# Mutating an antibody against an ArsR/SmtB family transcription factor

The target is an ArsR/SmtB family transcription factor from Actinomycetes.

Target sequence: MKQPWQPATGDLRLVDVLAALADPTRLALVARLADLGSQNCTAINNDVDVHKTTMSHHYRVLREAGLTETTVRGRERWIDLRRADLDERFPGLIDAILTSLETPPLTGQPQPLGS

Starting antibody Fv, with heavy (HC) and light (LC) chains each numbered sequentially: VH: EVQLQQSGPELVKPGASVKMSCKASGYGFIINIIHWVKQKPGQGLEWIGYININNGNPKYNEKFKGKATLTSDKSSSTAYMELSSLTSEDSAVYYCARMISGRYWGQGTLVTVSA VL: DIVMTQSPATLSVTPGDRVSLSCRASQSSGLAVHWYRQKSHESPRLLIKYASTRSSGIPSRFSGSGSGSDFTLSINSVEPEDVGVYYCQNSEASRFTFGSGTKLEIK

Structure prediction before any mutation:
Amino acid sequence: MKQPWQPATGDLRLVDVLAALADPTRLALVARLADLGSQNCTAINNDVDVHKTTMSHHYRVLREAGLTETTVRGRERWIDLRRADLDERFPGLIDAILTSLETPPLTGQPQPLGS
Amino acid sequence: EVQLQQSGPELVKPGASVKMSCKASGYGFIINIIHWVKQKPGQGLEWIGYININNGNPKYNEKFKGKATLTSDKSSSTAYMELSSLTSEDSAVYYCARMISGRYWGQGTLVTVSA
Amino acid sequence: DIVMTQSPATLSVTPGDRVSLSCRASQSSGLAVHWYRQKSHESPRLLIKYASTRSSGIPSRFSGSGSGSDFTLSINSVEPEDVGVYYCQNSEASRFTFGSGTKLEIK
């Protein structure tokens, strides 16, 4: 089965990775994949308050920037974080993003989720 | 710093139910998945399931379906687990955890089922 | 289901010893294997994530290696505070499975 296109590890560009991460939904997706491992896209769609056509866009943006890979397994599409490739190309970047996502705002109050 | 504060120990009779809590604080971002793990005295760790606090959607280890019920309260960032039809096999420490990096575990809730 | 098999079950060592703890997954887990230490009466603490990445604040004497189905946690020079039970854990495809643990004790 042919996998959807993704950039080779040697072709990853920091600006593309950062641009793809500049969105609350895509940051949440990356954090989800770091937590739960590879995920069935249908399972993710059923667990978010985002329209499924919008989710398809987000999956493509992450994949084409090289943050994720998609494996087609029959009727299912499975998405996973390209952690080994990203760590090889940009040491420490993904860990810094994930750590920053867990850091509370400096205002002294918890920020509401989803902003 | 992210903290997971769990409710206190429970001494309960066989056949009863118990509900425990896990309050998350210090979070600064939109993904709020809380895992639950069982550890019987002197034994290893066993994953029960997780809950998405934002929408209340759980996922269970099949072994614990019918035994554990996961719920949440988004406004207080609190996850709950209820154990039903208690037997001596349910006597354990129950942990909640946030596993984006696996860094944050609650202190555990001891449940003792005693006739 | 993925079974995580750890060996040895117990390891008795002298401070300064170099040790290796083994973890084998019954199915390939890629790099989605993590290592924890649990000291007596404490919550587990993450040591190594994604097979080889040391968690923040973990001393450099801890290292991890492996991919697919065979994983190793190494401690170059055991210290007395390293006493505890060490668990490997698989997170592939939301199939969170812990190994049975390796108890590390000081002679």
């Amino acid at each position: 089965m042919k996998q959807p296109w993704q950039p080779a590890t040697g072709d990853l560009r920091l600006v593309d990775v950062l641009a793809a991460l500049a969105d609350p939904t895509r940051l949440a997706l990356v954090a989800r994949l770091a937590d739960l491992g590879s995920q069935n896209c249908t399972a993710i769609n059923n667990d978010v308050d985002v329209h499924k056509t919008t989710m398809s866009h987000h999956y493509r943006v992450l994949r084409e920037a090289g943050l994720t890979e998609t494996t087609v397994r029959g009727r299912e599409r499975w998405i996973d974080l390209r952690r080994a490739d990203l760590d090889e190309r940009f040491p420490g970047l993904i860990d810094a993003i994930l750590t920053s996502l867990e850091t509370p705002p400096l205002t002294g109050q918890p920020q509401p989720l989803g902003s | 710093e992210v903290q997971l504060q769990q409710s206190g120990p429970e001494l309960v009779k066989p056949g009863a139910s118990v509900k425990m809590s896990c309050k998350a604080s210090g979070y600064g971002f939109i993904i709020n998945i809380i895992h639950w793990v069982k550890q019987k005295p002197g034994q290893g760790l066993e994953w029960i399931g997780y809950i998405n606090i934002n929408n209340g959607n759980p996922k269970y280890n099949e072994k614990f379906k019918g035994k554990a019920t996961l719920t949440s309260d988004k406004s207080s960032s609190t996850a709950y687990m209820e154990l039903s039809s208690l037997t001596s096999e349910d006597s354990a420490v129950y942990y909640c955890a946030r596993m984006i990096s696996g860094r944050y575990w609650g202190q555990g809730t001891l449940v003792t089922v005693s006739a | 289901d993925i079974v995580m098999t750890q060996s040895p079950a117990t390891l008795s060592v002298t401070p300064g010893d170099r040790v290796s703890l083994s973890c084998r997954a019954s199915q390939s887990s890629g790099l989605a294997v993590h290592w924890y230490r649990q000291k007596s009466h404490e919550s587990p603490r993450l040591l190594i994530k994604y097979a080889s990445t040391r968690s923040s604040g973990i001393p450099s004497r801890f290292s991890g290696s492996g991919s697919g189905s065979d994983f190793t946690l190494s401690i170059n020079s055991v210290e007395p505070e390293d006493v505890g039970v060490y668990y490997c854990q698989n997170s592939e495809a939301s199939r969170f499975t812990f190994g049975s643990g390796t108890k590390l004790e000081i002679k």

All structures and outcomes here are computed predictions, and none was measured.

## Mutant 1

Q: What does HC Y50→Q / LC L31→R do?

A: It is predicted to bind much more weakly. In the parent, HC Y50 rests against target L36 and LC L31 against target A84. Both nonpolar contacts are plausibly ill served by polar replacements, but the mutant cannot be placed reliably, so the cause is uncertain.

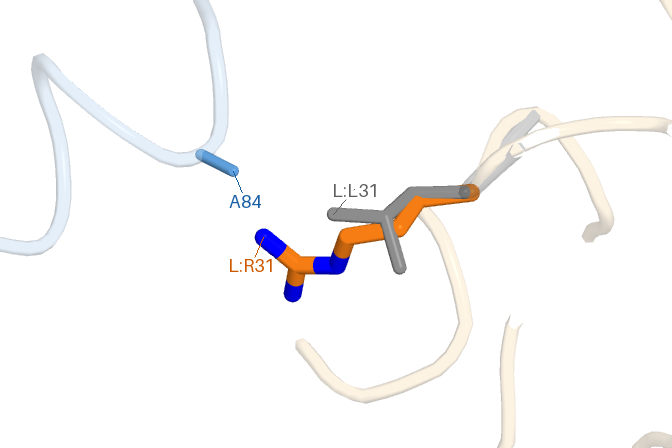
LC L31→R near target A84, overlaid on the parent's pose, with the old side chain gray, the new orange and target residues blue. Each close-up shows one of several predicted models, with close polar atoms joined by dashes; the text follows the consensus of the predictions, so the two can differ.

## Mutant 2

Q: How does HC I33→S / HC R103→V fare?

A: The result is a predicted loss. HC S33 hydrogen-bonds to target D35 but gives up the isoleucine's contact with target L36, while HC V103 loses a faint touch on target T99. The new bond probably does not repay the lost hydrophobic cover.

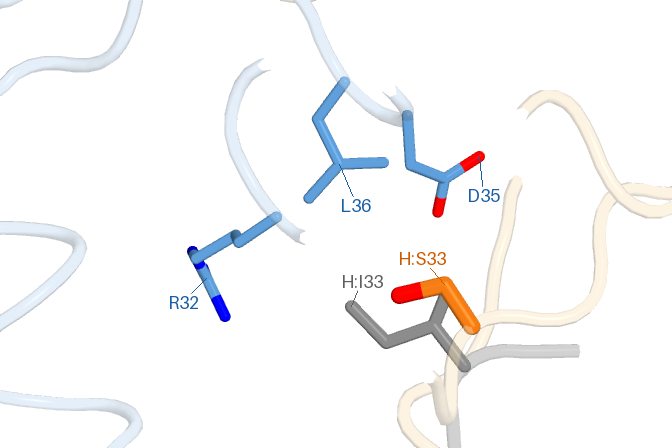
HC I33→S with target R32, D35 and L36.

## Mutant 3

Q: What follows from HC I30→T / HC I100→L?

A: Predicted binding is about the same. HC position 30 trades target P24 and A28 for L113. In CDR-H3, HC L100 keeps target D35 and exchanges L98 for A34. One set of contacts seems to stand in for another, and the parent stays.

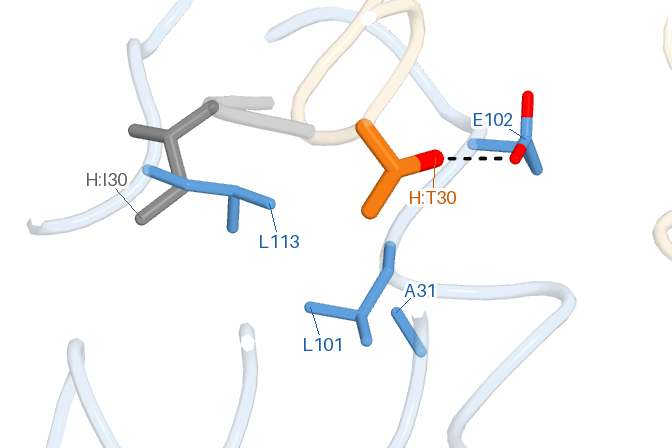
HC I30→T with target A31, L101, E102 and L113, the parent overlaid on the new pose.

## Mutant 4

Q: What is the effect of HC R98→G / LC Y50→F?

A: The mutant is predicted to bind more weakly. Glycine removes the salt bridge from HC R98 to target E102. LC F50 still lies against target R83 and A34, but has no hydroxyl to bond to the A34 backbone. Either missing polar link could be responsible.

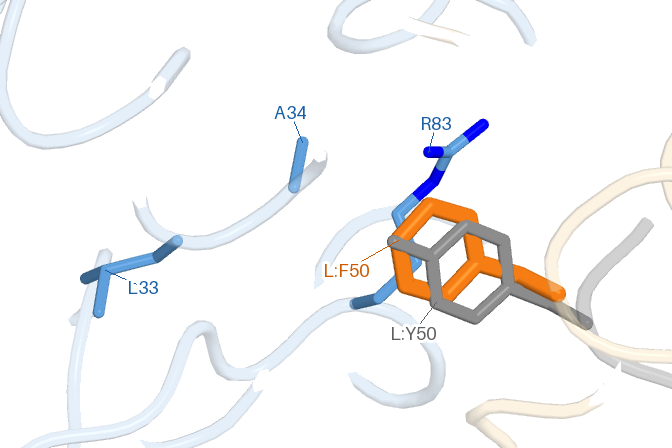
LC Y50→F with target L33, A34 and R83.

## Mutant 5

Q: What happens with HC I33→N / LC S94→K?

A: A large predicted loss follows, with no dependable model of the complex. In the parent, HC I33 covers target L36, while LC S94 hydrogen-bonds to the L36 backbone and to target Q39. Asparagine likely covers leucine poorly, and lysine may crowd this closely held part of CDR-L3.

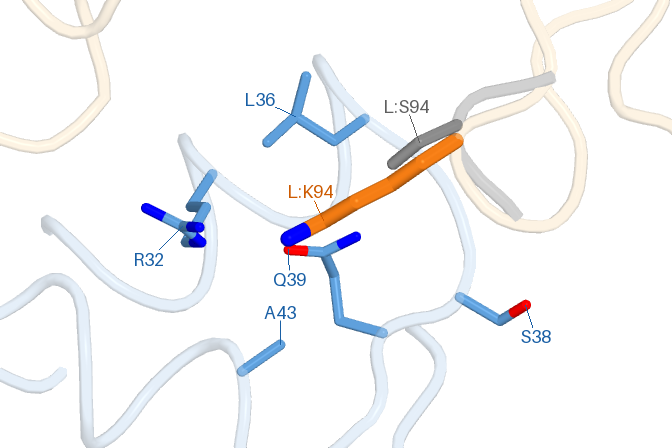
LC S94→K near target L36, S38 and Q39, overlaid on the parent's pose.

## Mutant 6

Q: How does HC G26→D / HC N57→D / LC F96→Y compare with the parent?

A: It is predicted to bind far more weakly, and its position on the target is unresolved. HC G26 lay near target E102 and HC N57 hydrogen-bonded to target D47, so both new aspartates risk repulsion. LC Y96 also adds a hydroxyl to a ring that met target L36.

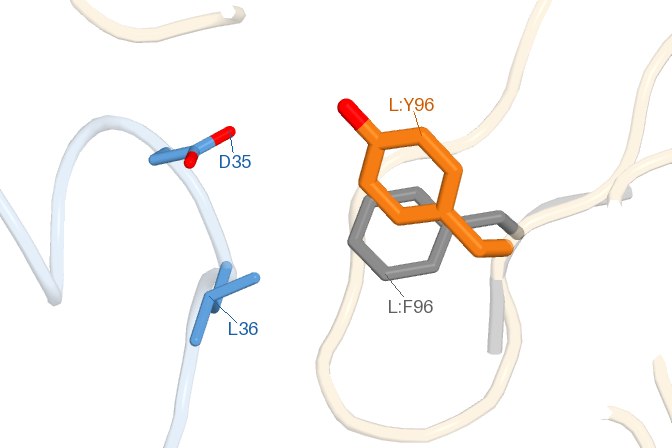
LC F96→Y with target D35 and L36.

## Mutant 7

Q: What comes of HC I100→L / LC E92→Q / LC A93→E?

A: There is little predicted change. HC L100 leaves target L98 and gains A34 and E102. LC Q92 gives up a hydrogen bond to target S38 but also ends a like-charge approach to target D80, while LC E93 forms a salt bridge with target R73. These effects may cancel, and the parent stays.

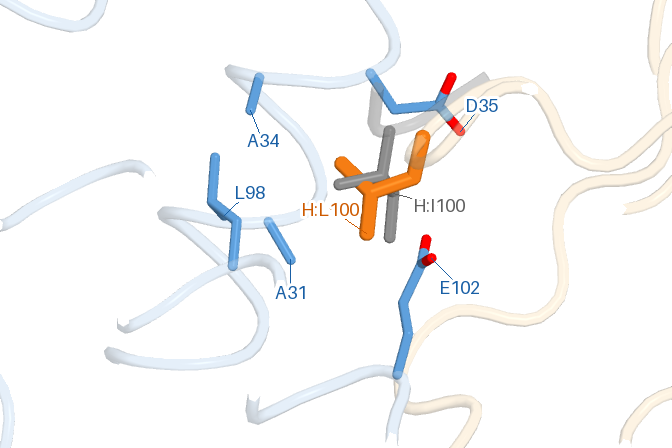
HC I100→L with target A34, D35, L98 and E102.

## Mutant 8

Q: What about HC G28→T / LC A93→E?

A: Predicted binding holds level, so neither mutation is kept. LC E93 again pairs with target R73. HC T28 loses glycine's light contacts with target residues 101–105, though neighboring HC Y27 settles against 103–105. The bridge from HC R98 to target E102 disappears, perhaps offsetting the new one.

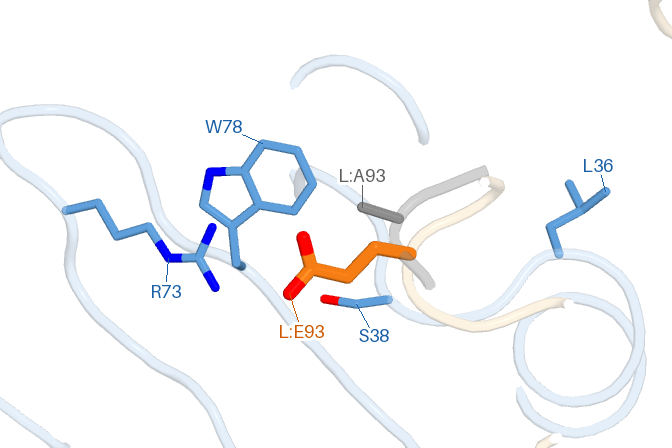
LC A93→E with target L36, S38, R73 and W78.

## Mutant 9

Q: Where does HC S101→A / LC L31→S lead?

A: It brings a predicted gain and becomes the parent. HC S101 only brushed target E102, whereas alanine nestles against target L98, a suitable partner for a methyl group. LC S31 retains just a slight contact with target A84. The new hydrophobic contact is a plausible explanation, though neither mutation is tested alone.

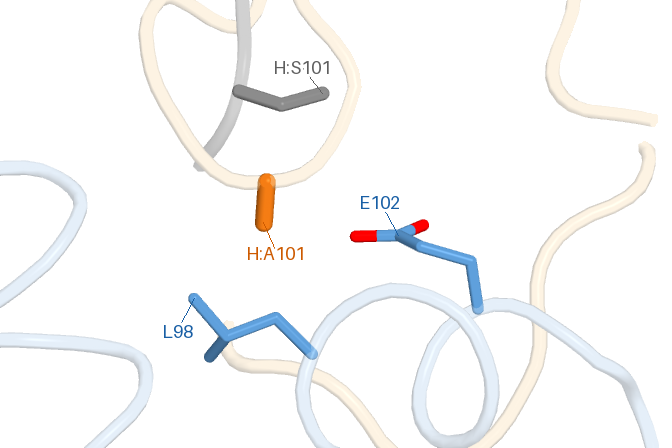
HC S101→A with target L98 and E102.

## Mutant 10

Q: What does HC I31→G / HC I100→L change?

A: The pair is predicted to bind more weakly. Glycine removes the CDR-H1 side chain that lay against target A28 and R32, and HC L100 shifts from target D35 to A34. Because that leucine appeared in two neutral mutants of the earlier parent, the glycine is the likelier cause.

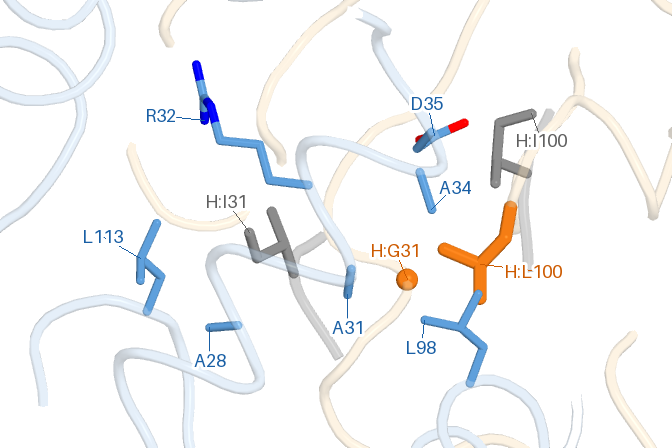
HC I31→G / HC I100→L with target A28, R32, A34 and D35.

## Mutant 11

Q: How does HC I30→R / LC S91→L turn out?

A: The predicted loss is large. HC I30 touches target L101 in this parent, but arginine finds no lasting partner. LC L91 only skims target residues 34–37, and LC S94 loses its main-chain bond to target L36. Leucine may be displacing CDR-L3.

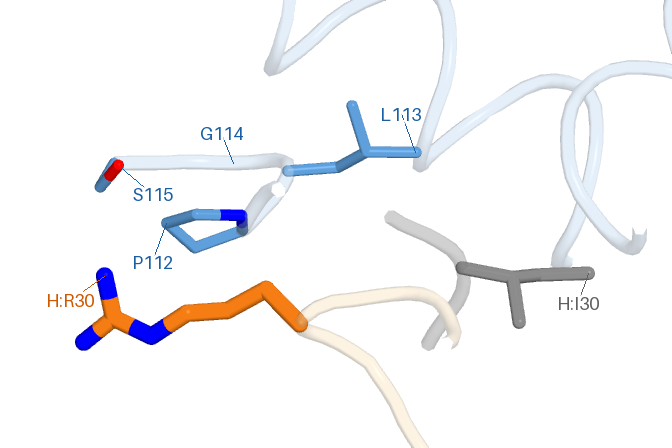
HC I30→R with target residues 112–115, the parent overlaid on the new pose.

## Mutant 12

Q: What results from HC N52→Y / LC S91→A?

A: This mutant is predicted to bind much more weakly. HC Y52 still touches target D47 but loses the asparagine's hydrogen bond, while LC A91 keeps serine's faint contacts with target L36 and G37. Although HC R103 gains a salt bridge to target E102, the result suggests that D47 prefers a compact donor.

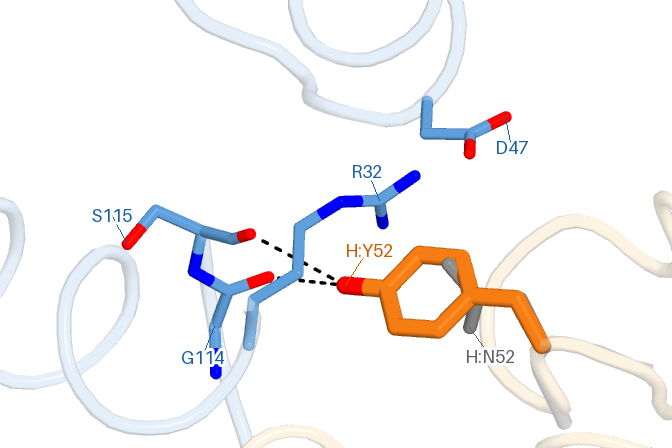
HC N52→Y with target R32, D47, G114 and S115.

## Mutant 13

Q: What happens with HC I33→K / HC N52→H?

A: The outcome is a large predicted loss, without a trustworthy binding geometry. Lysine puts a charge where HC I33 covered target L36, and histidine may not reproduce the bond from HC N52 to target D47. Either could disrupt the fit.

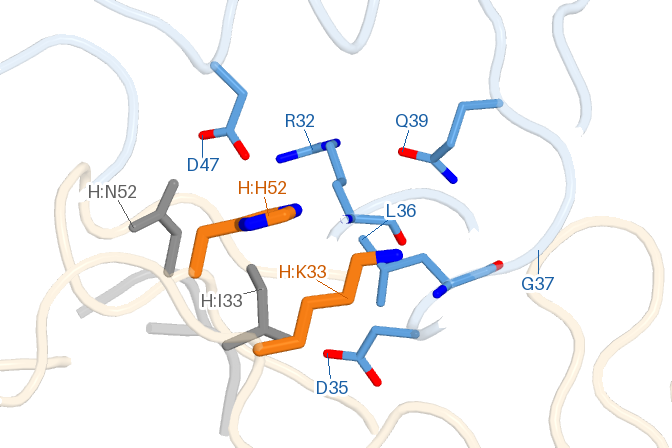
HC I33→K / HC N52→H near target D35, L36 and D47, overlaid on the parent's pose.

## Mutant 14

Q: How does HC G28→I / LC S91→N / LC S94→G fare?

A: It is predicted to bind more tightly and becomes the parent. LC N91 hydrogen-bonds to the backbone of target A34 and D35, where serine only grazed L36 and G37. LC G94 gives up serine's side-chain bonds but keeps the main-chain bond to target L36, and LC A93 adds another.

HC I28 loses glycine's backbone bond to target E102, while HC Y27 gains contact with target P104. A closer fit of CDR-L3 to the target backbone may explain the gain, but the three mutations share the credit.

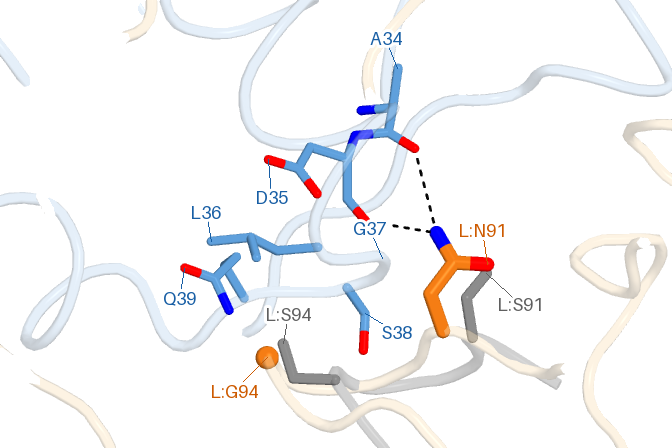
LC S91→N / LC S94→G with target residues 34–39.

## Mutant 15

Q: What is the effect of LC E92→V / LC G94→L / LC R95→K?

A: A large predicted loss results. LC V92 cannot keep the hydrogen bond to target S38, and LC K95 loses a slight touch on target L36. LC L94 leans on target L36 and Q39, but the main-chain bonds from LC 93 and 94 to L36 vanish, as does the bond from LC N91 to target A34. Bulk at 94 probably unseats the loop.

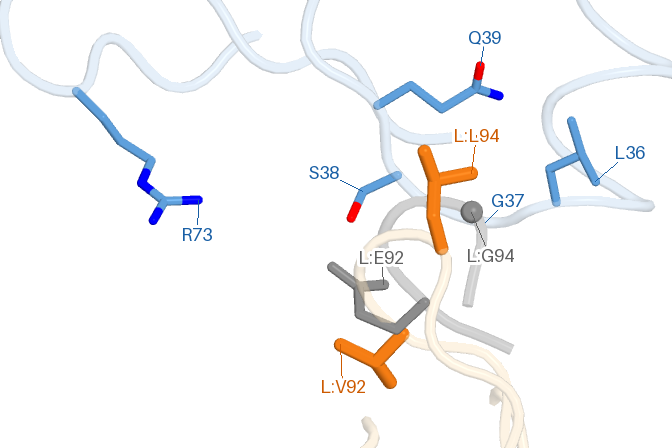
LC E92→V / LC G94→L with target L36, S38 and Q39.

## What the target wants

The best design is mutant 14, predicted to bind much more tightly than the start. It carries HC G28→I / HC S101→A / LC L31→S / LC S91→N / LC S94→G.

Final sequence: VH: EVQLQQSGPELVKPGASVKMSCKASGYIFIINIIHWVKQKPGQGLEWIGYININNGNPKYNEKFKGKATLTSDKSSSTAYMELSSLTSEDSAVYYCARMIAGRYWGQGTLVTVSA VL: DIVMTQSPATLSVTPGDRVSLSCRASQSSGSAVHWYRQKSHESPRLLIKYASTRSSGIPSRFSGSGSGSDFTLSINSVEPEDVGVYYCQNNEAGRFTFGSGTKLEIK

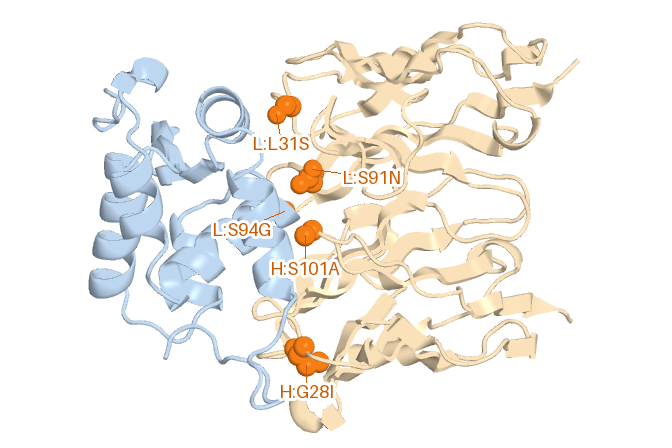
The final complex, with the target pale blue, the binder pale orange and side chains that differ from the start as orange spheres.

Although every mutant combines changes, the predictions favor a consistent pattern. Target L36 wants hydrophobic cover from HC I33 and Y50. Nonpolar HC I30, I31, I100 and A101 suit the helical surface around target A28, A31, L98 and L101.

Target D47 favors the neutral donors HC N52, N55 and N57. The backbone of target residues 34–38 favors hydrogen bonds from LC Y50 and a close-fitting CDR-L3, with asparagine at 91 and small residues at 93 and 94. HC H35 bonds to target D35, and LC K49 pairs with target D95, though neither was varied.

The predictions argue against polar replacements beside target L36, acids facing target D47, rings at HC 52, stripping the side chain from HC 31 and bulk at LC 94. An added salt bridge to target R73 brings no net predicted gain in either combination tried.